# Designing an antibody Fv against a VapB-type antitoxin

The target is a VapB-type antitoxin from Vulcanisaeta: MSIDIPEEIRRIVEEITINKLSDIKGKTETLSFVDSVIEELRKRGINLNDDLEAMVRPYIVDILWTLRKRGTVSMDDDLLHFSVTKQGS

The starting heavy and light chains, each numbered sequentially: VH: QVQLQQSGPRLVRPSQTLSLTCAISGDQSKPGYPYWSWIRQSPSRGLEWLGRTYFLLIWLNDYAVSVKSRITVNPDTSRNQFTLQLNSVTPEDTALYYCAREVSEFILSGDFYVDYWGQGTLVTVSS VL: QSALTQPASVSGSPGQSITISCTGTSSDVRFADSLNWYQQHPDKAPKVLLYEATKRPSGVSSRFSGSKSGNTASLTISGLQAEDQADYHCSSVTDNGESVFGGGTKLTVL

Modelled complex:
Amino acid sequence: MSIDIPEEIRRIVEEITINKLSDIKGKTETLSFVDSVIEELRKRGINLNDDLEAMVRPYIVDILWTLRKRGTVSMDDDLLHFSVTKQGS
Amino acid sequence: QVQLQQSGPRLVRPSQTLSLTCAISGDQSKPGYPYWSWIRQSPSRGLEWLGRTYFLLIWLNDYAVSVKSRITVNPDTSRNQFTLQLNSVTPEDTALYYCAREVSEFILSGDFYVDYWGQGTLVTVSS
Amino acid sequence: QSALTQPASVSGSPGQSITISCTGTSSDVRFADSLNWYQQHPDKAPKVLLYEATKRPSGVSSRFSGSKSGNTASLTISGLQAEDQADYHCSSVTDNGESVFGGGTKLTVL
């Protein structure tokens, strides 16, 4: 579990992740999605040294896994791809 | 701050549906994620969480196993309200019913707590 | 039985400190970190005192403090006052996302 990530960073990571998920329109590569969240964090000026990035990347995957359990994300068993459930799309 | 105002009938016949409404008002800004919940209280069972509705990309529900087959909690965003429907009630459903706002700071945490409670509605299920 | 166990009653005199315990099953150790405390006066809705075992919302007196050890969380009320006479409930969240409450503790101020 990623409890060593500062709370301020966890909030921003969750915000960015949810915002990007709302724009997903099809099957998406998990690692590419994670890279895009990391890139957005850097664009916002978050200093991600190697140690912090190593904690944030699995945190993003854990968000996807949690949303899968709740039914908002469908993930392949190998975790390579996912899609987002849309309500009445 | 947030205020939760409950309304609905106080007497329900066995086998009928208990329906309650919770109106949300006040300053709803807060850190984290809000969850709109129903909790009841009786002398025999104490406080008993029934279920919640919440928005994470879509509207979702969680329901207590004990009532899952009979309960529906729905948002009504146009009226800033949410509702409880509990079908096929028996006298064991007699209780003081509260609506509540539960909050969680992070999606990954299991750290829900109730930061606001409605005033309570005593619902009696009786012939 | 409930995942959370509380004593049925505790008592104390004004000025004293009292502690109310809330114990989970051994499988709930992680849930002790998410344990909440509520105060409920007669004929009123509960009010949150502590969340995440030790965190106190704005407006709650510092006389209320929390701690945890193993599968047990504790609410301590220092400088006991007459208005502290109430029911106290602990709660947490199960692995499947259900909120659960302990049976409640009646505090009597002598």

Every structure, gain, loss and unchanged result described here is a computed estimate rather than a measurement.

## The heavy-chain loops and the target's helices

Heavy Leu56, in CDR-H2, rests against target Arg70. Does changing Leu56 to Gln weaken or strengthen binding? Neither; predicted binding is steady, and the starting design remains the baseline. The glutamine hydrogen-bonds to target Arg70 and makes a backbone hydrogen bond with target Thr72. These polar contacts seem to be worth about as much as the packing they replace.

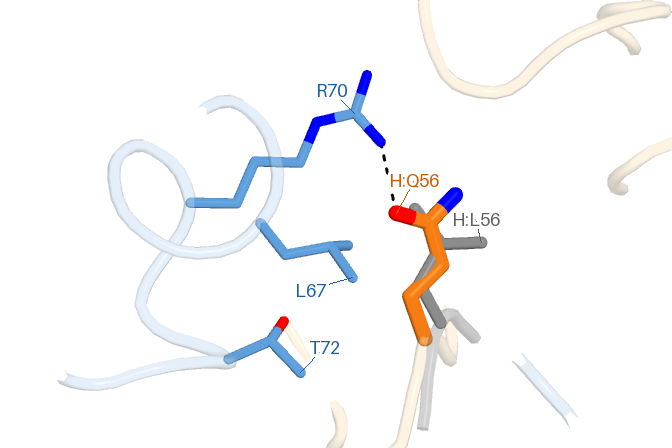
Heavy Leu56 to Gln, with the old side chain in gray, the new one in orange, and target Leu67, Arg70 and Thr72 in blue. Only one of the repeated predictions is pictured each time, with dashes for its possible hydrogen bonds; the discussion ignores those that don't recur across predictions.

Heavy Ile107, in CDR-H3, lies against target Glu14 and Ile18 and has a backbone hydrogen bond to Glu14. In which direction does Ile107 to Glu push binding? Sharply downward, in the prediction. The backbone bond survives, but the side-chain packing disappears. Nearby contacts shift too: heavy Tyr33 loses its bond to target Glu14, and heavy Leu108 leaves target Tyr59 and Asp62. A carboxylate probably fits poorly between a hydrophobic residue and another acid.

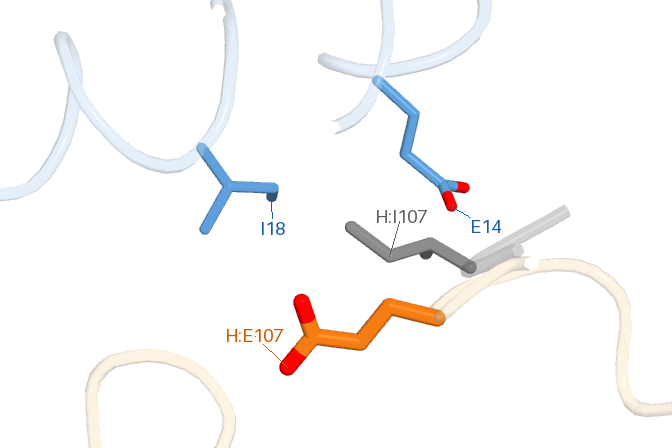
Heavy Ile107 to Glu near target Glu14 and Ile18, with the old binder laid onto the new pose.

Heavy Phe106 spreads its ring across target Glu7, Arg10, Arg11 and Glu14. If the Phe106 to Ser variant were made, would it lose grip? Yes, its grip is expected to loosen. Serine hydrogen-bonds to target Glu14 and Tyr59, but the ring's packing is gone, as is the salt bridge from light Lys55 to target Glu7. Long charged side chains have hydrocarbon stems, and a ring likely covers them better than serine can.

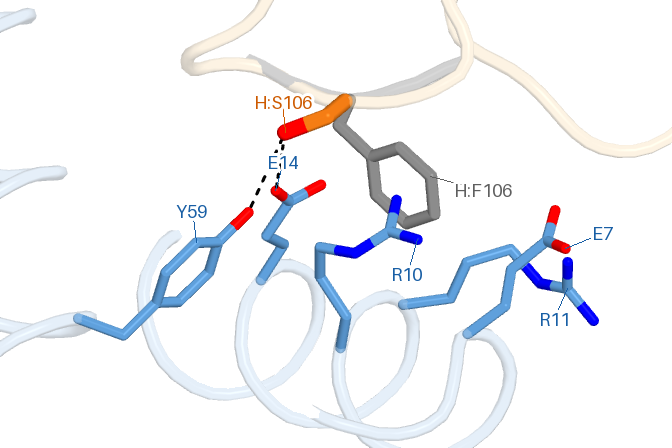
Heavy Phe106 to Ser, with target Glu7, Arg10, Arg11, Glu14 and Tyr59.

Changing heavy Phe106 to His offers that same patch a smaller, polar ring. Is this variant predicted to bind more strongly? No, it appears to bind more weakly. Histidine touches the same target residues and adds hydrogen bonds to Glu7 and Glu14, while the light Lys55 salt bridge again disappears. The new bonds may not repay the cost of stripping water from a polar ring.

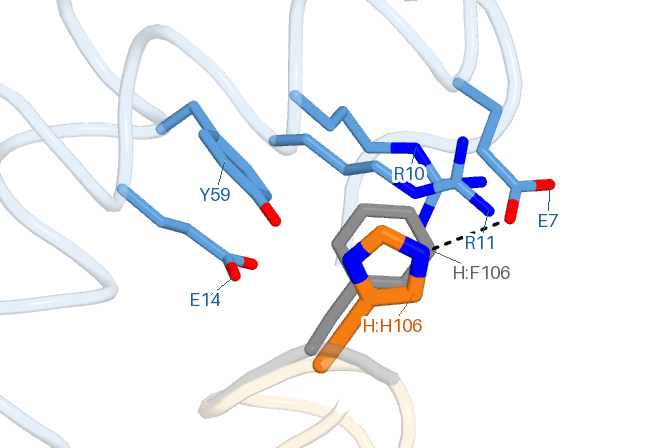
Heavy Phe106 to His, with target Glu7, Arg10, Arg11, Glu14 and Tyr59.

Heavy Phe112, further along CDR-H3, has no consistent contact with the target. How is predicted binding affected by Phe112 to Tyr? It isn't, really, so phenylalanine stays. The added hydroxyl hydrogen-bonds to target Arg70, but perhaps only replaces a bond that water would otherwise supply.

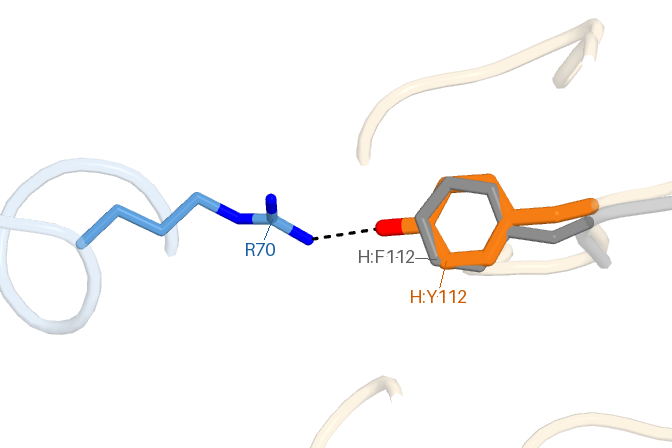
Heavy Phe112 to Tyr beside target Arg70.

Heavy Leu108 nestles against target Tyr59, Asp62 and Ile63. Does the Leu108 to Glu variant lose or gain affinity relative to the baseline? Neither gain nor loss is predicted, and leucine stays. Glutamate forms a salt bridge with target Arg10 and a backbone hydrogen bond with target Glu14, and it still touches Tyr59 and Asp62. Losing the Ile63 contact and bringing a negative charge close to Asp62 plausibly cancel the benefit.

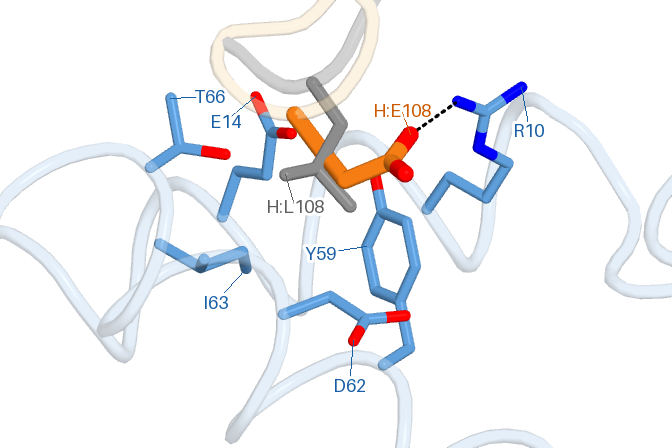
Heavy Leu108 to Glu, with target Arg10, Glu14, Tyr59, Asp62, Ile63 and Thr66.

The target patch under heavy Phe106 mixes acidic Glu7 and Glu14 with basic Arg10 and Arg11. Does Phe106 to Asp weaken or strengthen binding? It greatly weakens predicted binding. Aspartate keeps none of the ring's packing and sits near target Glu14 without pairing with either arginine. Repulsion on top of lost packing would explain why it fares worse than serine or histidine.

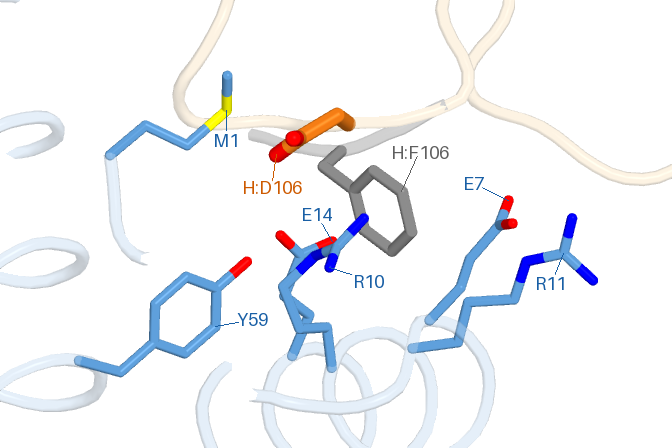
Heavy Phe106 to Asp, with target Met1, Glu7, Arg10, Arg11, Glu14 and Tyr59.

## Around target Leu21, Arg70 and Thr72

Heavy Leu57, in CDR-H2, touches target Leu21 and Ser22. In which direction does Leu57 to Val push binding? Upward, as computed, and this variant becomes the baseline. Valine keeps target Leu21 and trades Ser22 for Ile18 and Thr72. Neighboring heavy Leu56 gains contact with target Leu67 and a backbone hydrogen bond to Thr72. The shorter, branched side chain may let the loop settle more snugly. The light Lys55 salt bridge is lost here too, so its loss alone is unlikely to explain the earlier setbacks.

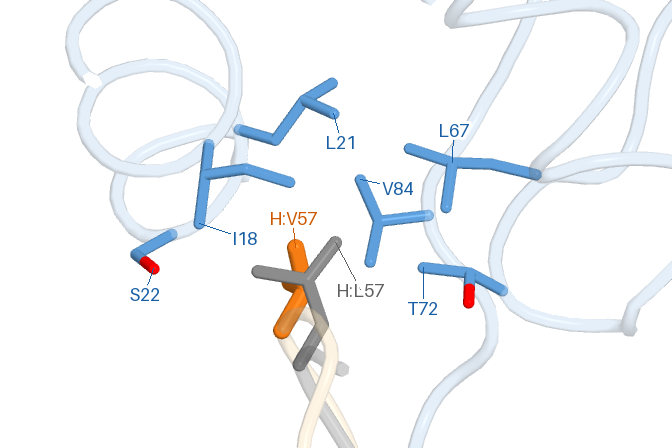
Heavy Leu57 to Val, with target Ile18, Leu21, Ser22, Leu67, Thr72 and Val84.

Light Gly97, in CDR-L3, makes no lasting contact with the target. If the Gly97 to Glu variant were made, would it lose grip? No, its modelled grip tightens, and the baseline now carries light Glu97 along with heavy Val57. The glutamate forms a salt bridge with target Arg70. It probably helps because it adds a charge pair without giving up an existing contact.

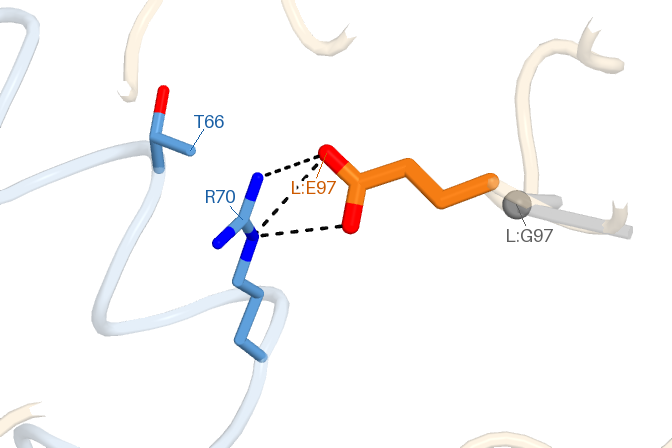
Light Gly97 to Glu near target Thr66 and Arg70.

## CDR-H3 and the light-chain periphery

In this baseline, heavy Ile107 leans on target Glu14 and Ile18 and has backbone hydrogen bonds with target Glu14 and Arg70. Is the Ile107 to Trp variant predicted to bind more strongly? No, it appears to bind far more weakly. Tryptophan lies instead against target Ile63, Thr66, Leu67 and Arg70. Around that arginine, heavy Tyr35 loses its hydrogen bond, heavy Leu60 loses contact, and heavy Tyr54 swaps packing for a hydrogen bond. The bulky ring seems to disturb more than it contributes.

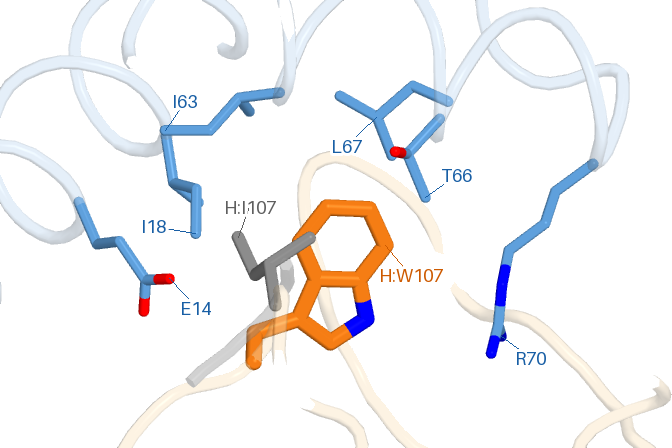
Heavy Ile107 to Trp, with target Glu14, Ile18, Ile63, Thr66, Leu67 and Arg70.

Changing heavy Ile107 to Leu moves the branch point of the side chain that meets target Glu14 and Ile18. How is binding affected? Hardly at all in the prediction, so isoleucine stays. Leucine preserves that packing and the backbone bond to Glu14, though not the one to target Arg70. Taken with glutamate and tryptophan, this suggests a site suited to a medium-sized hydrophobic residue.

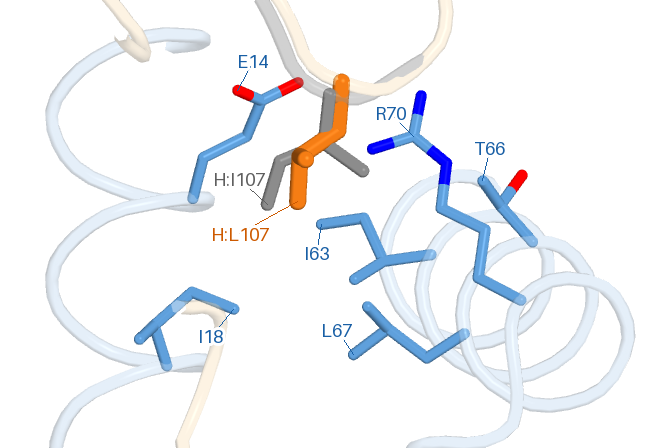
Heavy Ile107 to Leu, with target Glu14, Ile18, Ile63, Thr66, Leu67 and Arg70.

Light Val29, in CDR-L1, has no stable contact with the target. Does the Val29 to Ile variant lose or gain affinity relative to the baseline? Its computed affinity is about the same, and the change is not kept. Isoleucine does not engage the target either, which probably explains the result. Heavy Ile107 picks up a contact with target Thr66, to no evident benefit.

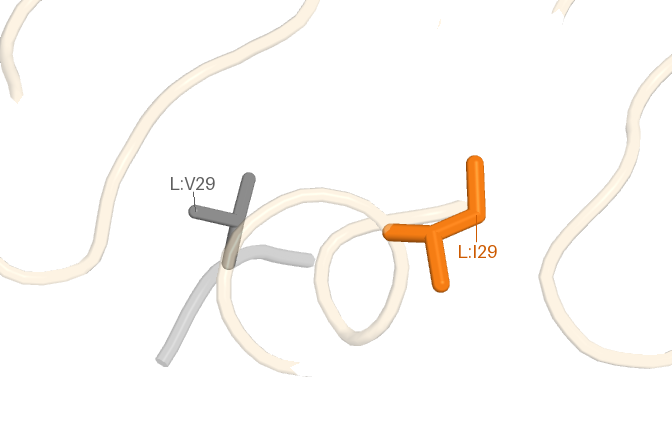
Light Val29 to Ile, with the old binder laid onto the new pose and no target residue close enough to draw.

Heavy Phe106 still covers target Glu7, Arg10, Arg11 and Glu14. If Phe106 to Ser were made with heavy Val57 and light Glu97 in place, would the variant lose grip? Yes, its predicted grip loosens. Serine hydrogen-bonds to target Glu14 but gives up the ring's packing, and heavy Leu60 loses touch with target Gly71. The gains elsewhere apparently do not make the ring dispensable.

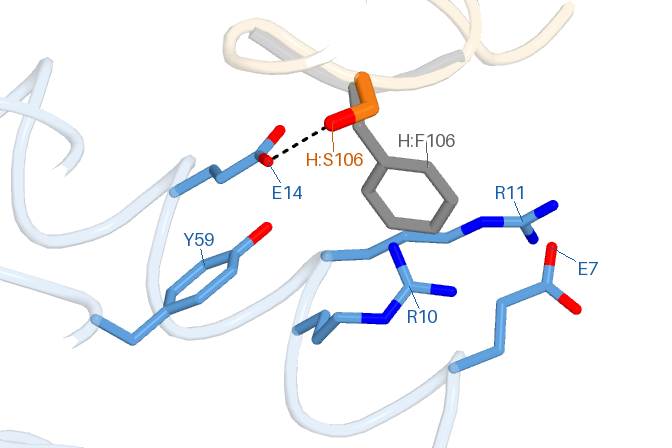
Heavy Phe106 to Ser in the updated baseline, with target Glu7, Arg10, Arg11, Glu14 and Tyr59.

Changing heavy Phe106 to Thr replaces the ring on that patch with a hydroxyl and a methyl group. Is this variant predicted to bind more strongly? No, it appears to bind more weakly. Threonine hydrogen-bonds to target Glu14 and Tyr59, but its methyl group is likely too small to stand in for a broad nonpolar face.

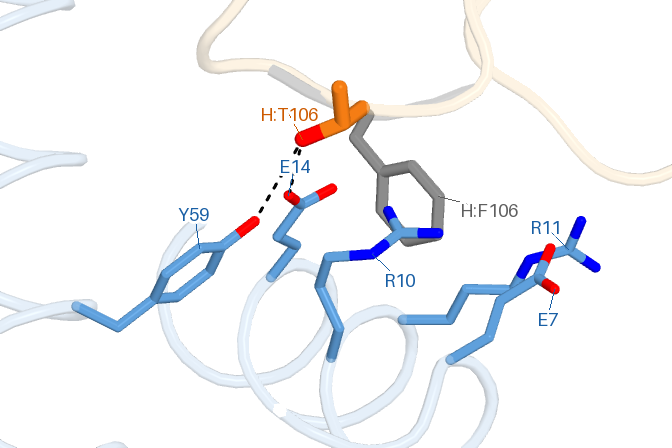
Heavy Phe106 to Thr, with target Glu7, Arg10, Arg11, Glu14 and Tyr59.

## Beside target Leu67 and Arg70

Heavy Leu56 now touches target Leu67 and has a backbone hydrogen bond with target Thr72. How is binding affected by Leu56 to Ile? Predicted binding barely moves, and leucine stays. Isoleucine gives up those contacts and meets target Ile18 instead, while heavy Ile107 gains target Thr66 and heavy Leu60 loses target Gly71. The exchange looks roughly even, as it does with glutamine here.

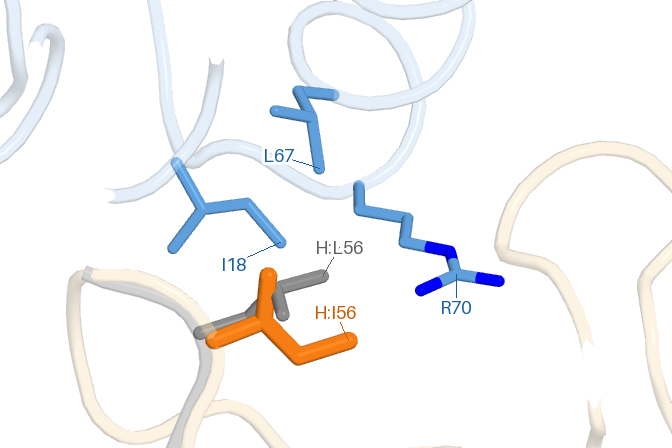
Heavy Leu56 to Ile, with target Ile18, Leu67 and Arg70.

Heavy Phe112 only grazes target Arg70 in this baseline. Does the Phe112 to Glu variant lose or gain affinity? Neither is predicted, so the baseline stands. Glutamate forms a salt bridge with target Arg70, but positively charged heavy Arg52 now also lies close to that arginine. This repulsion may offset the gain, or the arginine may have little to gain from an acid beyond light Glu97.

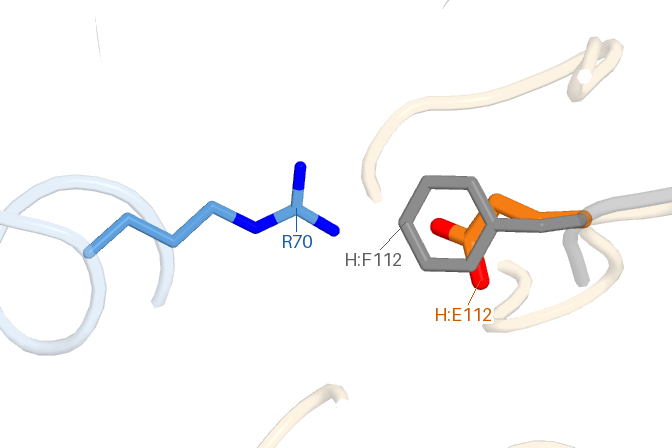
Heavy Phe112 to Glu beside target Arg70.

## The whole interface

The best design combines heavy Leu57 to Val with light Gly97 to Glu. It is predicted to bind far better than the starting design, and its interface is modelled with confidence.

Its sequences are: VH: QVQLQQSGPRLVRPSQTLSLTCAISGDQSKPGYPYWSWIRQSPSRGLEWLGRTYFLVIWLNDYAVSVKSRITVNPDTSRNQFTLQLNSVTPEDTALYYCAREVSEFILSGDFYVDYWGQGTLVTVSS VL: QSALTQPASVSGSPGQSITISCTGTSSDVRFADSLNWYQQHPDKAPKVLLYEATKRPSGVSSRFSGSKSGNTASLTISGLQAEDQADYHCSSVTDNEESVFGGGTKLTVL

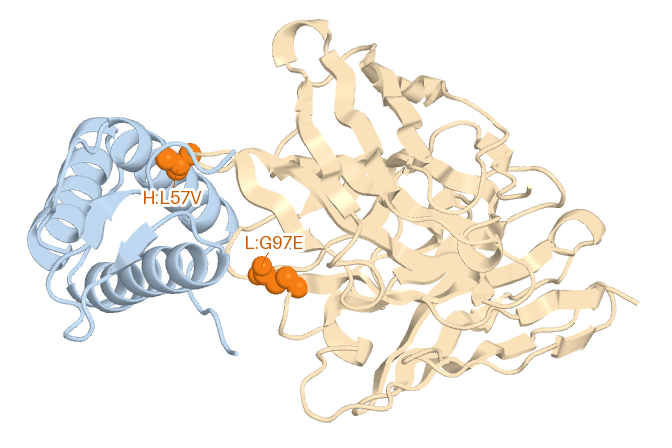
The whole final complex, with the target in pale blue, the binder in pale orange, and the changed side chains, heavy Val57 and light Glu97, as orange spheres.

The predictions favor a hydrophobic stretch in CDR-H3, even though the target surface it meets is rich in charges. Heavy position 106 does best with phenylalanine across target Glu7, Arg10, Arg11 and Glu14. Heavy position 107 suits isoleucine or leucine against target Glu14 and Ile18. Heavy position 108 accepts either leucine or a glutamate that reaches target Arg10. Hydrogen bonds to target Glu14 come from this loop's backbone and from heavy Tyr33.

In CDR-H2, the predictions prefer valine to leucine at heavy position 57, facing target Ile18, Leu21 and Thr72. They also favor glutamate at light position 97 to pair with target Arg70, which heavy Tyr35, Tyr54 and Leu60 help surround. Heavy positions 56 and 112 and light position 29 tolerate the changes tried without benefiting.

The changes to avoid, by these predictions, are small or polar residues at heavy 106, an acid at heavy 106 or 107, and a ring as bulky as tryptophan at heavy 107. A new hydrogen bond or salt bridge looks most promising where it costs no packing and brings no like charges together.